# Substitutions in a nanobody against TsaE

The starting design was a 113-residue nanobody, modelled with its CDRs and one framework face against a patch of helices and loops on the tRNA threonylcarbamoyladenosine biosynthesis protein TsaE from Planctomycetota. No binding measurements enter this account; every structure and outcome is predicted.

Target sequence: MNILRENRDDLSSTTLHMQTRGVEETVMLGNRIGALLQPSDVIALIGQLGAGKTHLVKGIAEGVGIKDRSVVTSPSYILMNHYRGKLPIYHFDAYRLESPEEMYDIDCMEFFWGDGVSVIEWADKIMECLPDEHINITMETINNTTRDILISYSGERHKDFMKGLRVMLSA

Starting nanobody: EVQLVESGGGVVQPGGSLRLSCVASRIIVSTHPMAWYRQTPGNQRDWLATIESKGKTYYADSVKGRFTVSRDNAKNTVYLQMNSLRPEDTALYYCRDYNYNYWGQGTLVTVSS

Predicted complex (target, then binder):
């Protein structure tokens, strides 16, 4: 299994670079991410159409304990889906937004600082709405089965998340 | 063990003001996001305001313009200044440390004529 391969040196302690091969590895990565999340965590998920963002969200949903990950679909037409559970997921898709003001119209800060986890596909369109300290995930298609994945954060807020993720991926 | 102690609650008339304090021990309030929530009987806790480690603040629409979150690093204390209080602001107010997900015991605010 190749999802544990790290491509970066230790100088980038706030950044983890890896590759996944196939949908199952992308879902497994999402599962390990989800197991480490806490209330009010925000994930900015950036990548081209078909990069596997929704597959990663399926894994995340499983990792936080949502029983039926098959309900996870991209909410590109309705802006947000809510997956209920002990740690709920607020799954946003900013693909069709013309401005960040549409996020404010739905009171996005109450989700971001609320009781669950917010995962925002196409988050580069609404970066100004996000908490300054959030988790960034960039996904790029390398070929039909391989995705290049960059996970990063800034500040101190997500240091333990990243440390935990490195441990889980090394196992 | 991390402790968060809220104080400053009390009874106040509509239109009045209160300042709530949250004194922290065994954490440094300036290194993590700190937040205020409130809860009415029979309901879930509602988020009100957050101050991030670098000082950026966020507010729920219901309190924007009336409430201000701030901190005093020397006293290791986070504040909630509440102005223009309304009867619907009556609640138990909680301070939260995001990094360890600790909550204080709450301080009661009652707004009544």

Numbering is sequential along each chain and follows no antibody scheme. The interface centred on target W113, which was surrounded by binder P33, W47, T50, E52 and Y58, while binder Y37 hydrogen-bonded to its backbone. Binder W47 also covered target M109 and E110, and R96 and Y98 of CDR3 met the target loop carrying P39 and S40.

## Step 1: R96I

For predicted binding, R96I was very harmful. This CDR3 arginine had hydrogen-bonded to target S40 and the backbone of P39. An isoleucine side chain can make neither bond, which may be why the variant could not be placed reliably. The starting design was kept.

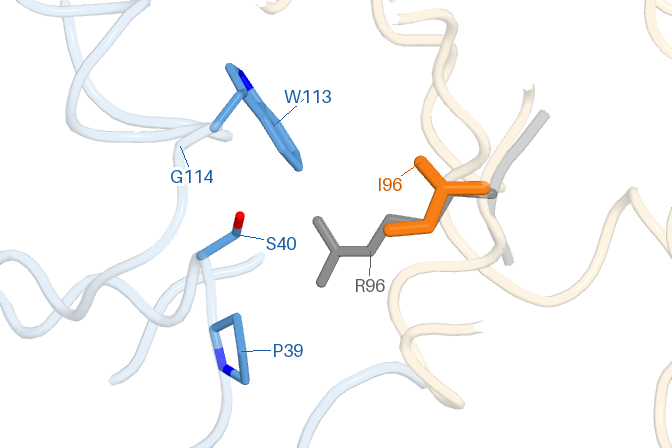
R96I beside target P39, S40 and W113, with the old side chain gray, the new one orange and target residues blue. The close-ups each come from a single predicted structure, whose polar contacts are dashed; the text counts only contacts that most of the models share.

## Step 2: Y98V

The Y98V variant was predicted to perform far better than the starting design. The CDR3 tyrosine had rested against target S40, whereas valine joined the cluster around target W113. Binder N99 gained a backbone hydrogen bond to target Q38 and contact with R157, and binder N101 met target P39. The smaller hydrophobic side chain probably let CDR3 settle closer. Y98V was carried forward.

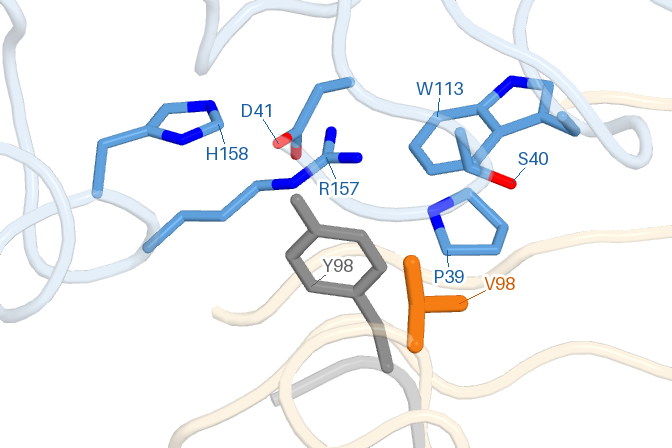
Y98V with target P39, S40, W113 and R157.

## Step 3: Y58D

With Y58D, engagement with the target likely faded sharply. In the best design so far, this CDR2 tyrosine lay against target M109, W113 and P131 and hydrogen-bonded to the backbone of D132. The variant had no dependable binding mode, plausibly because a short, charged group is a poor cover for a hydrophobic patch.

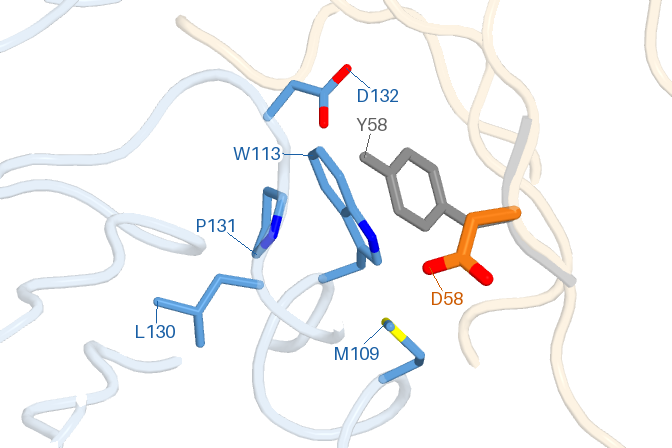
Y58D laid onto the earlier design's pose, with target M109, W113, P131 and D132.

## Step 4: V98G+Y100L

V98G+Y100L did considerable harm to modelled binding. In CDR3, glycine gave up valine's contact with target W113, although its backbone bonded to target R157. Binder Y100 had only grazed target D160, and leucine found no lasting partner. Binder P33 also lost target R157, and binder E52 lost target W113. This step alone could not apportion the damage.

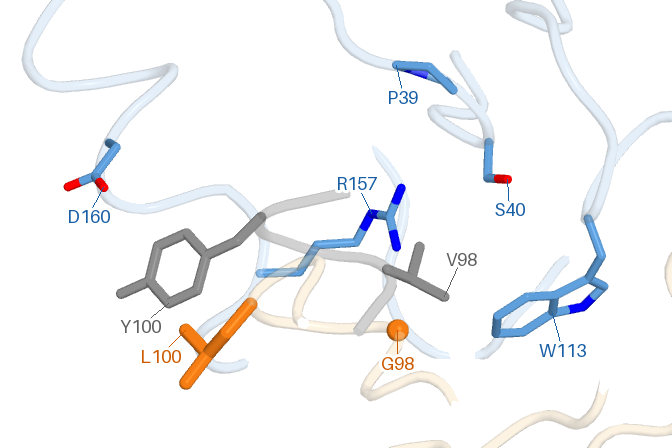
V98G+Y100L with target W113, R157 and D160.

## Step 5: T50V+Y58D

The T50V+Y58D variant was computed to fare far worse than the best design so far. Both CDR2 residues had touched target W113, and no trustworthy placement emerged after the change. Valine keeps threonine's shape without its hydroxyl, but since Y58D had been very damaging alone, little could be learned about T50V.

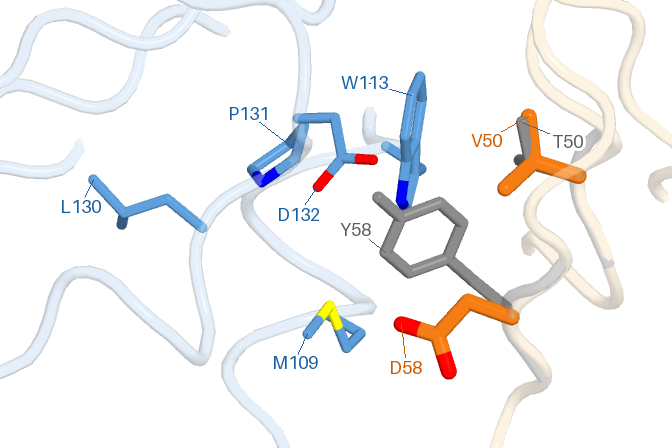
T50V+Y58D superposed on the earlier design's pose, with target M109, W113 and P131.

## Step 6: V98G

With V98G alone, the predicted hold on the target weakened greatly. Valine's contact with target W113 went unreplaced, and binder N99 lost its backbone bond to target Q38. Glycine probably both left a gap and loosened CDR3, and it needed no help from Y100L to do harm.

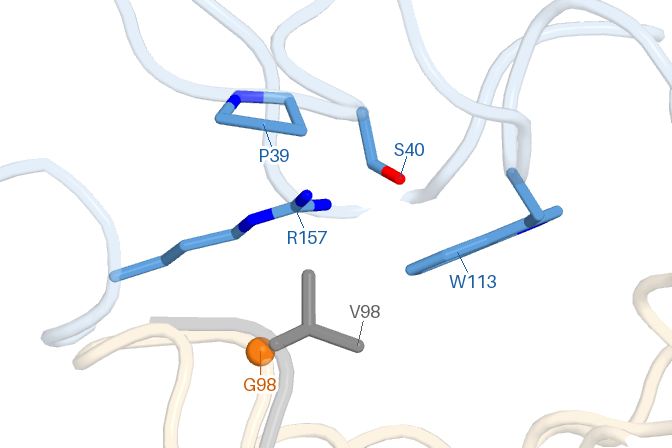
V98G with target P39, S40, W113 and R157.

## Step 7: E52D

E52D was detrimental to computed binding. This CDR2 glutamate had leaned on target W113 and D132 and hydrogen-bonded to the backbones of D132 and E133. Aspartate, one methylene shorter, lost those interactions yet stayed near both target acids, apparently keeping the repulsion without the compensation.

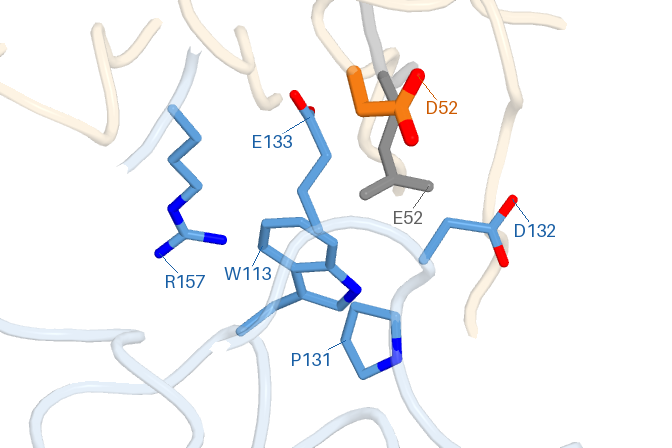
E52D with target W113, D132 and E133.

## Step 8: I28T+Y58W

The I28T+Y58W variant was predicted to outperform the best design so far. At binder position 58, tryptophan kept target M109 and W113 and reached Y104 and C129, giving up P131 and the bond to D132. Binder K56 gained a hydrogen bond to the backbone of target E128, binder D61 touched target D107, and the binder's V98 backbone bonded to target R157. Binder P33 and S53 lost target R157 and E133, respectively.

Position 28, in CDR1, made no persistent contact before or after. The broader ring at 58 was therefore the likelier cause, though neither substitution was tested alone. Both were carried forward alongside Y98V.

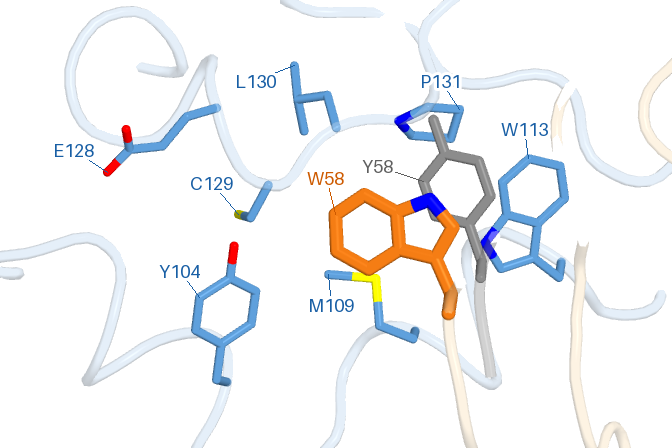
Y58W with target Y104, M109, W113 and C129.

## Step 9: R96M

The R96M variant's engagement likely fell steeply. By now the CDR3 arginine bonded to target S40 and the backbone of W113, whereas methionine, long but lacking a side-chain donor, held nothing steadily. Binder W58 also lost target Y104 and C129. A new salt bridge from binder K56 to target D132 evidently did not compensate.

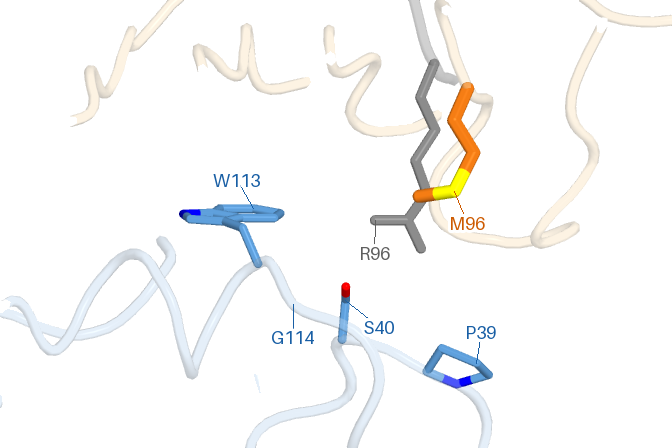
R96M with target S40, W113 and G114.

## Step 10: P33D

For expected binding, P33D was severely damaging. The CDR1 proline had formed part of the wall around target W113, and the variant could not be positioned with confidence. Aspartate presumably put an unwelcome charge beside the indole while removing proline's restraint on the loop.

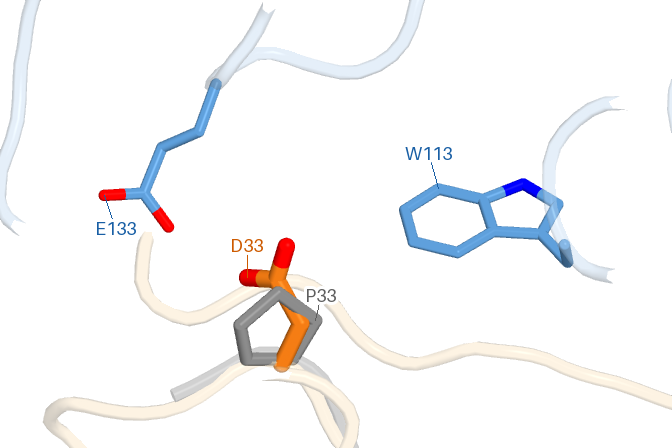
P33D laid onto the earlier design's pose, with target W113 and E133.

## Step 11: E52N

In the prediction, E52N performed far below the best design so far. Asparagine removed a negative charge beside target D132 and still hydrogen-bonded to that residue, but lost glutamate's packing against target W113, P131 and D132. Nearby in CDR2, K56 and W58 lost contacts too. Reach seemed to matter more here than relief from repulsion.

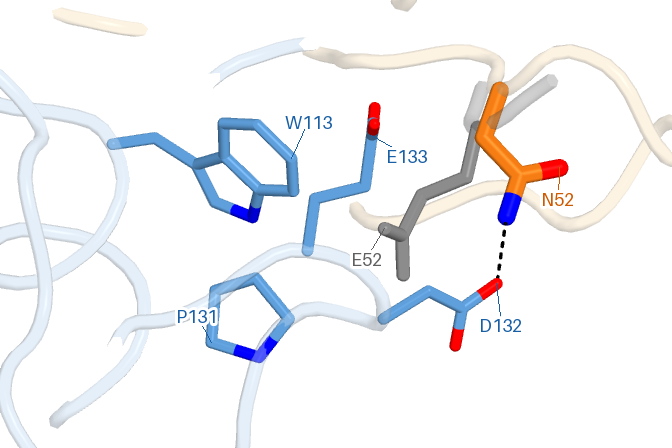
E52N with target W113, P131 and D132.

## Step 12: T50M

With T50M, modelled engagement dropped sharply. The compact CDR2 threonine had sat directly against target W113, and the methionine variant found no convincing position. There was probably too little room for a longer side chain.

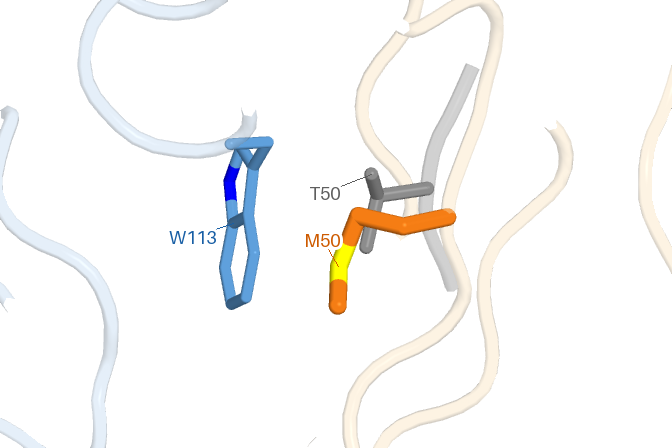
T50M beside target W113.

## Step 13: R96I

R96I, now made in the design carrying I28T+Y58W+Y98V, was again very harmful to predicted binding. Isoleucine put no stable contact in place of the bonds to target S40 and W113, and binder N99 lost its hydrogen bond to target E133. The earlier gains had apparently not made arginine dispensable.

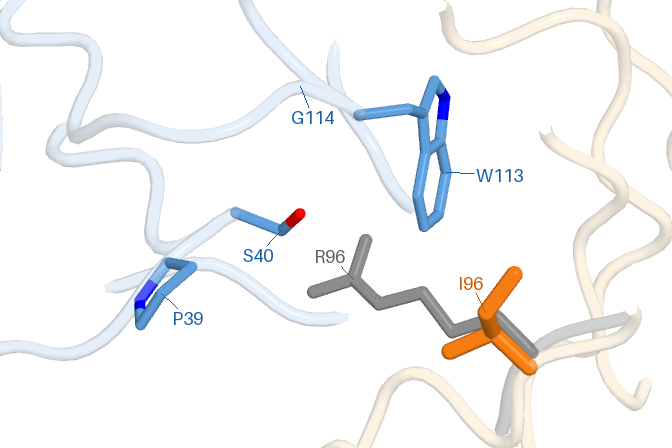
R96I with target P39, S40, W113 and G114.

## Step 14: E52K+V98H

The E52K+V98H variant was predicted to do far worse than the best design so far. The original residues, in CDR2 and CDR3, had both flanked target W113. Lysine might seem suited to acidic target D132, but the variant had no reliable placement. Either the loss of glutamate's fit or histidine's extra bulk could have been responsible.

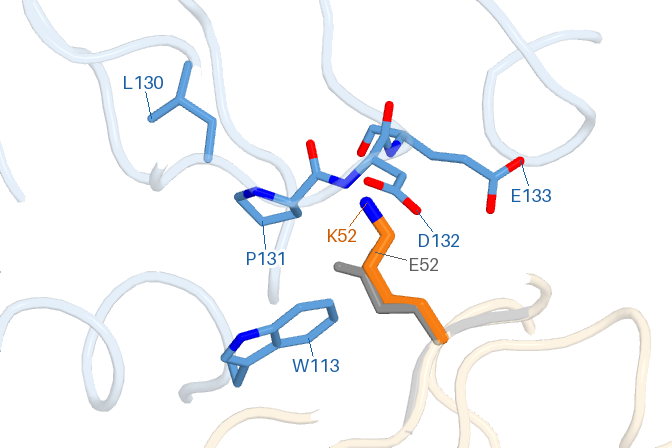
E52K superposed on the earlier design's pose, with target W113, D132 and E133.

## Step 15: T50A+R96S

With T50A+R96S, engagement likely diminished greatly. Alanine still touched target W113 from CDR2, but serine in CDR3 lost arginine's bonds to target S40 and W113, and binder W58 lost target Y104. That pointed toward R96S, without showing that T50A was harmless.

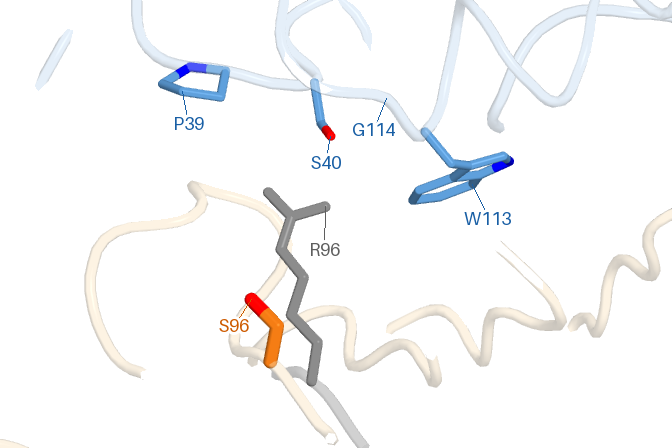
R96S with target S40, W113 and G114.

## Step 16: R96N+N99D

R96N+N99D was strongly unfavorable for computed binding. In CDR3, N99 had hydrogen-bonded to target E133 and R157; aspartate stayed against R157 and formed a salt bridge with it. Asparagine at binder position 96, probably too short, lost target S40 and W113. That loss may have outweighed any benefit of the new charge pair, which was never tested separately.

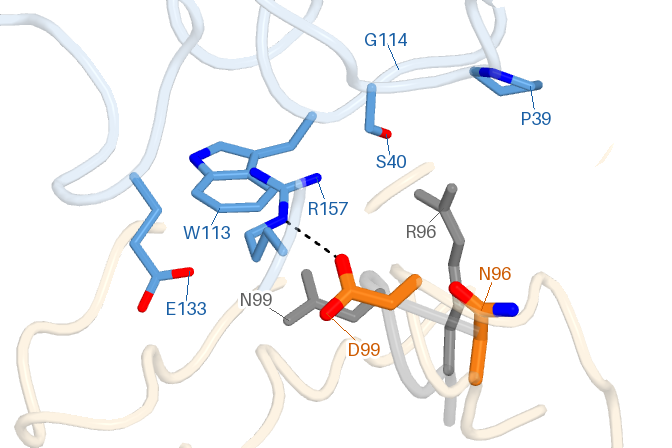
R96N+N99D with target S40, W113, E133 and R157.

## Step 17: T50F

The T50F variant fell far short of the best design so far in predicted performance. Where the CDR2 threonine had fitted against target W113, phenylalanine yielded no credible complex. As with methionine, crowding was the probable cause.

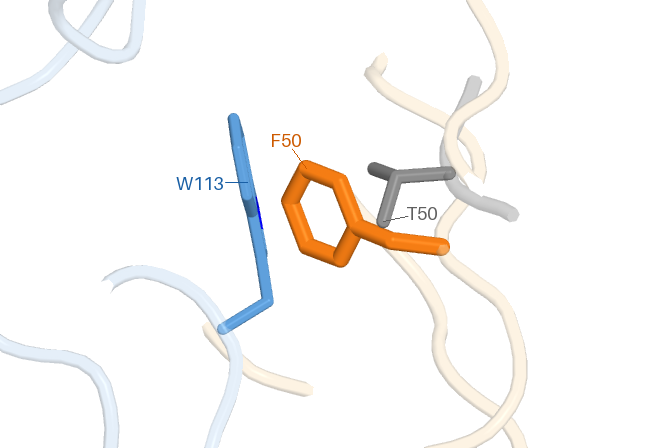
T50F beside target W113.

## The design with I28T+Y58W+Y98V

The best design overall carried I28T+Y58W+Y98V. It was predicted to be far better than the start, and its interface was modelled with confidence.

Final nanobody: EVQLVESGGGVVQPGGSLRLSCVASRITVSTHPMAWYRQTPGNQRDWLATIESKGKTWYADSVKGRFTVSRDNAKNTVYLQMNSLRPEDTALYYCRDVNYNYWGQGTLVTVSS

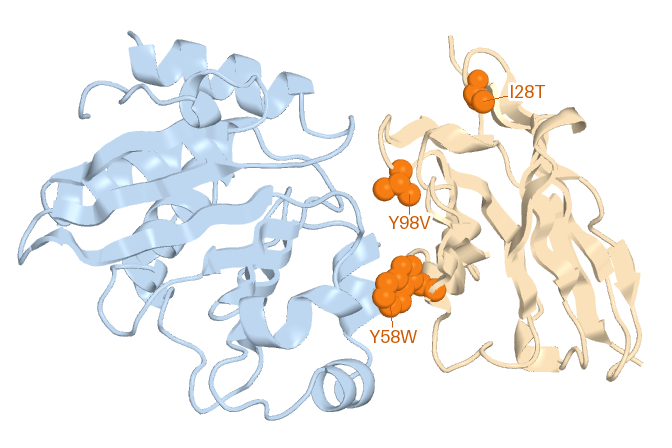
The whole final complex, with the target pale blue, the binder pale orange and the side chains changed from the start as orange spheres.

The predictions favored a binder that enclosed target W113 closely, with proline at 33, a compact threonine at 50, glutamate at 52 and valine at 98, supported by framework Y37 and W47. At binder position 58 they favored a broad aromatic ring over the hydrophobic patch around target M109. The polar contacts called for arginine at binder position 96, bridging target S40 and the backbone of W113, while binder K56 and N99 added hydrogen bonds.

They argued against aspartate at binder positions 33 and 58, bulk at 50, shorter side chains at 52, glycine or tyrosine at 98, and every replacement tried for R96. Better charge pairing did not rescue any variant that lost contacts around target W113.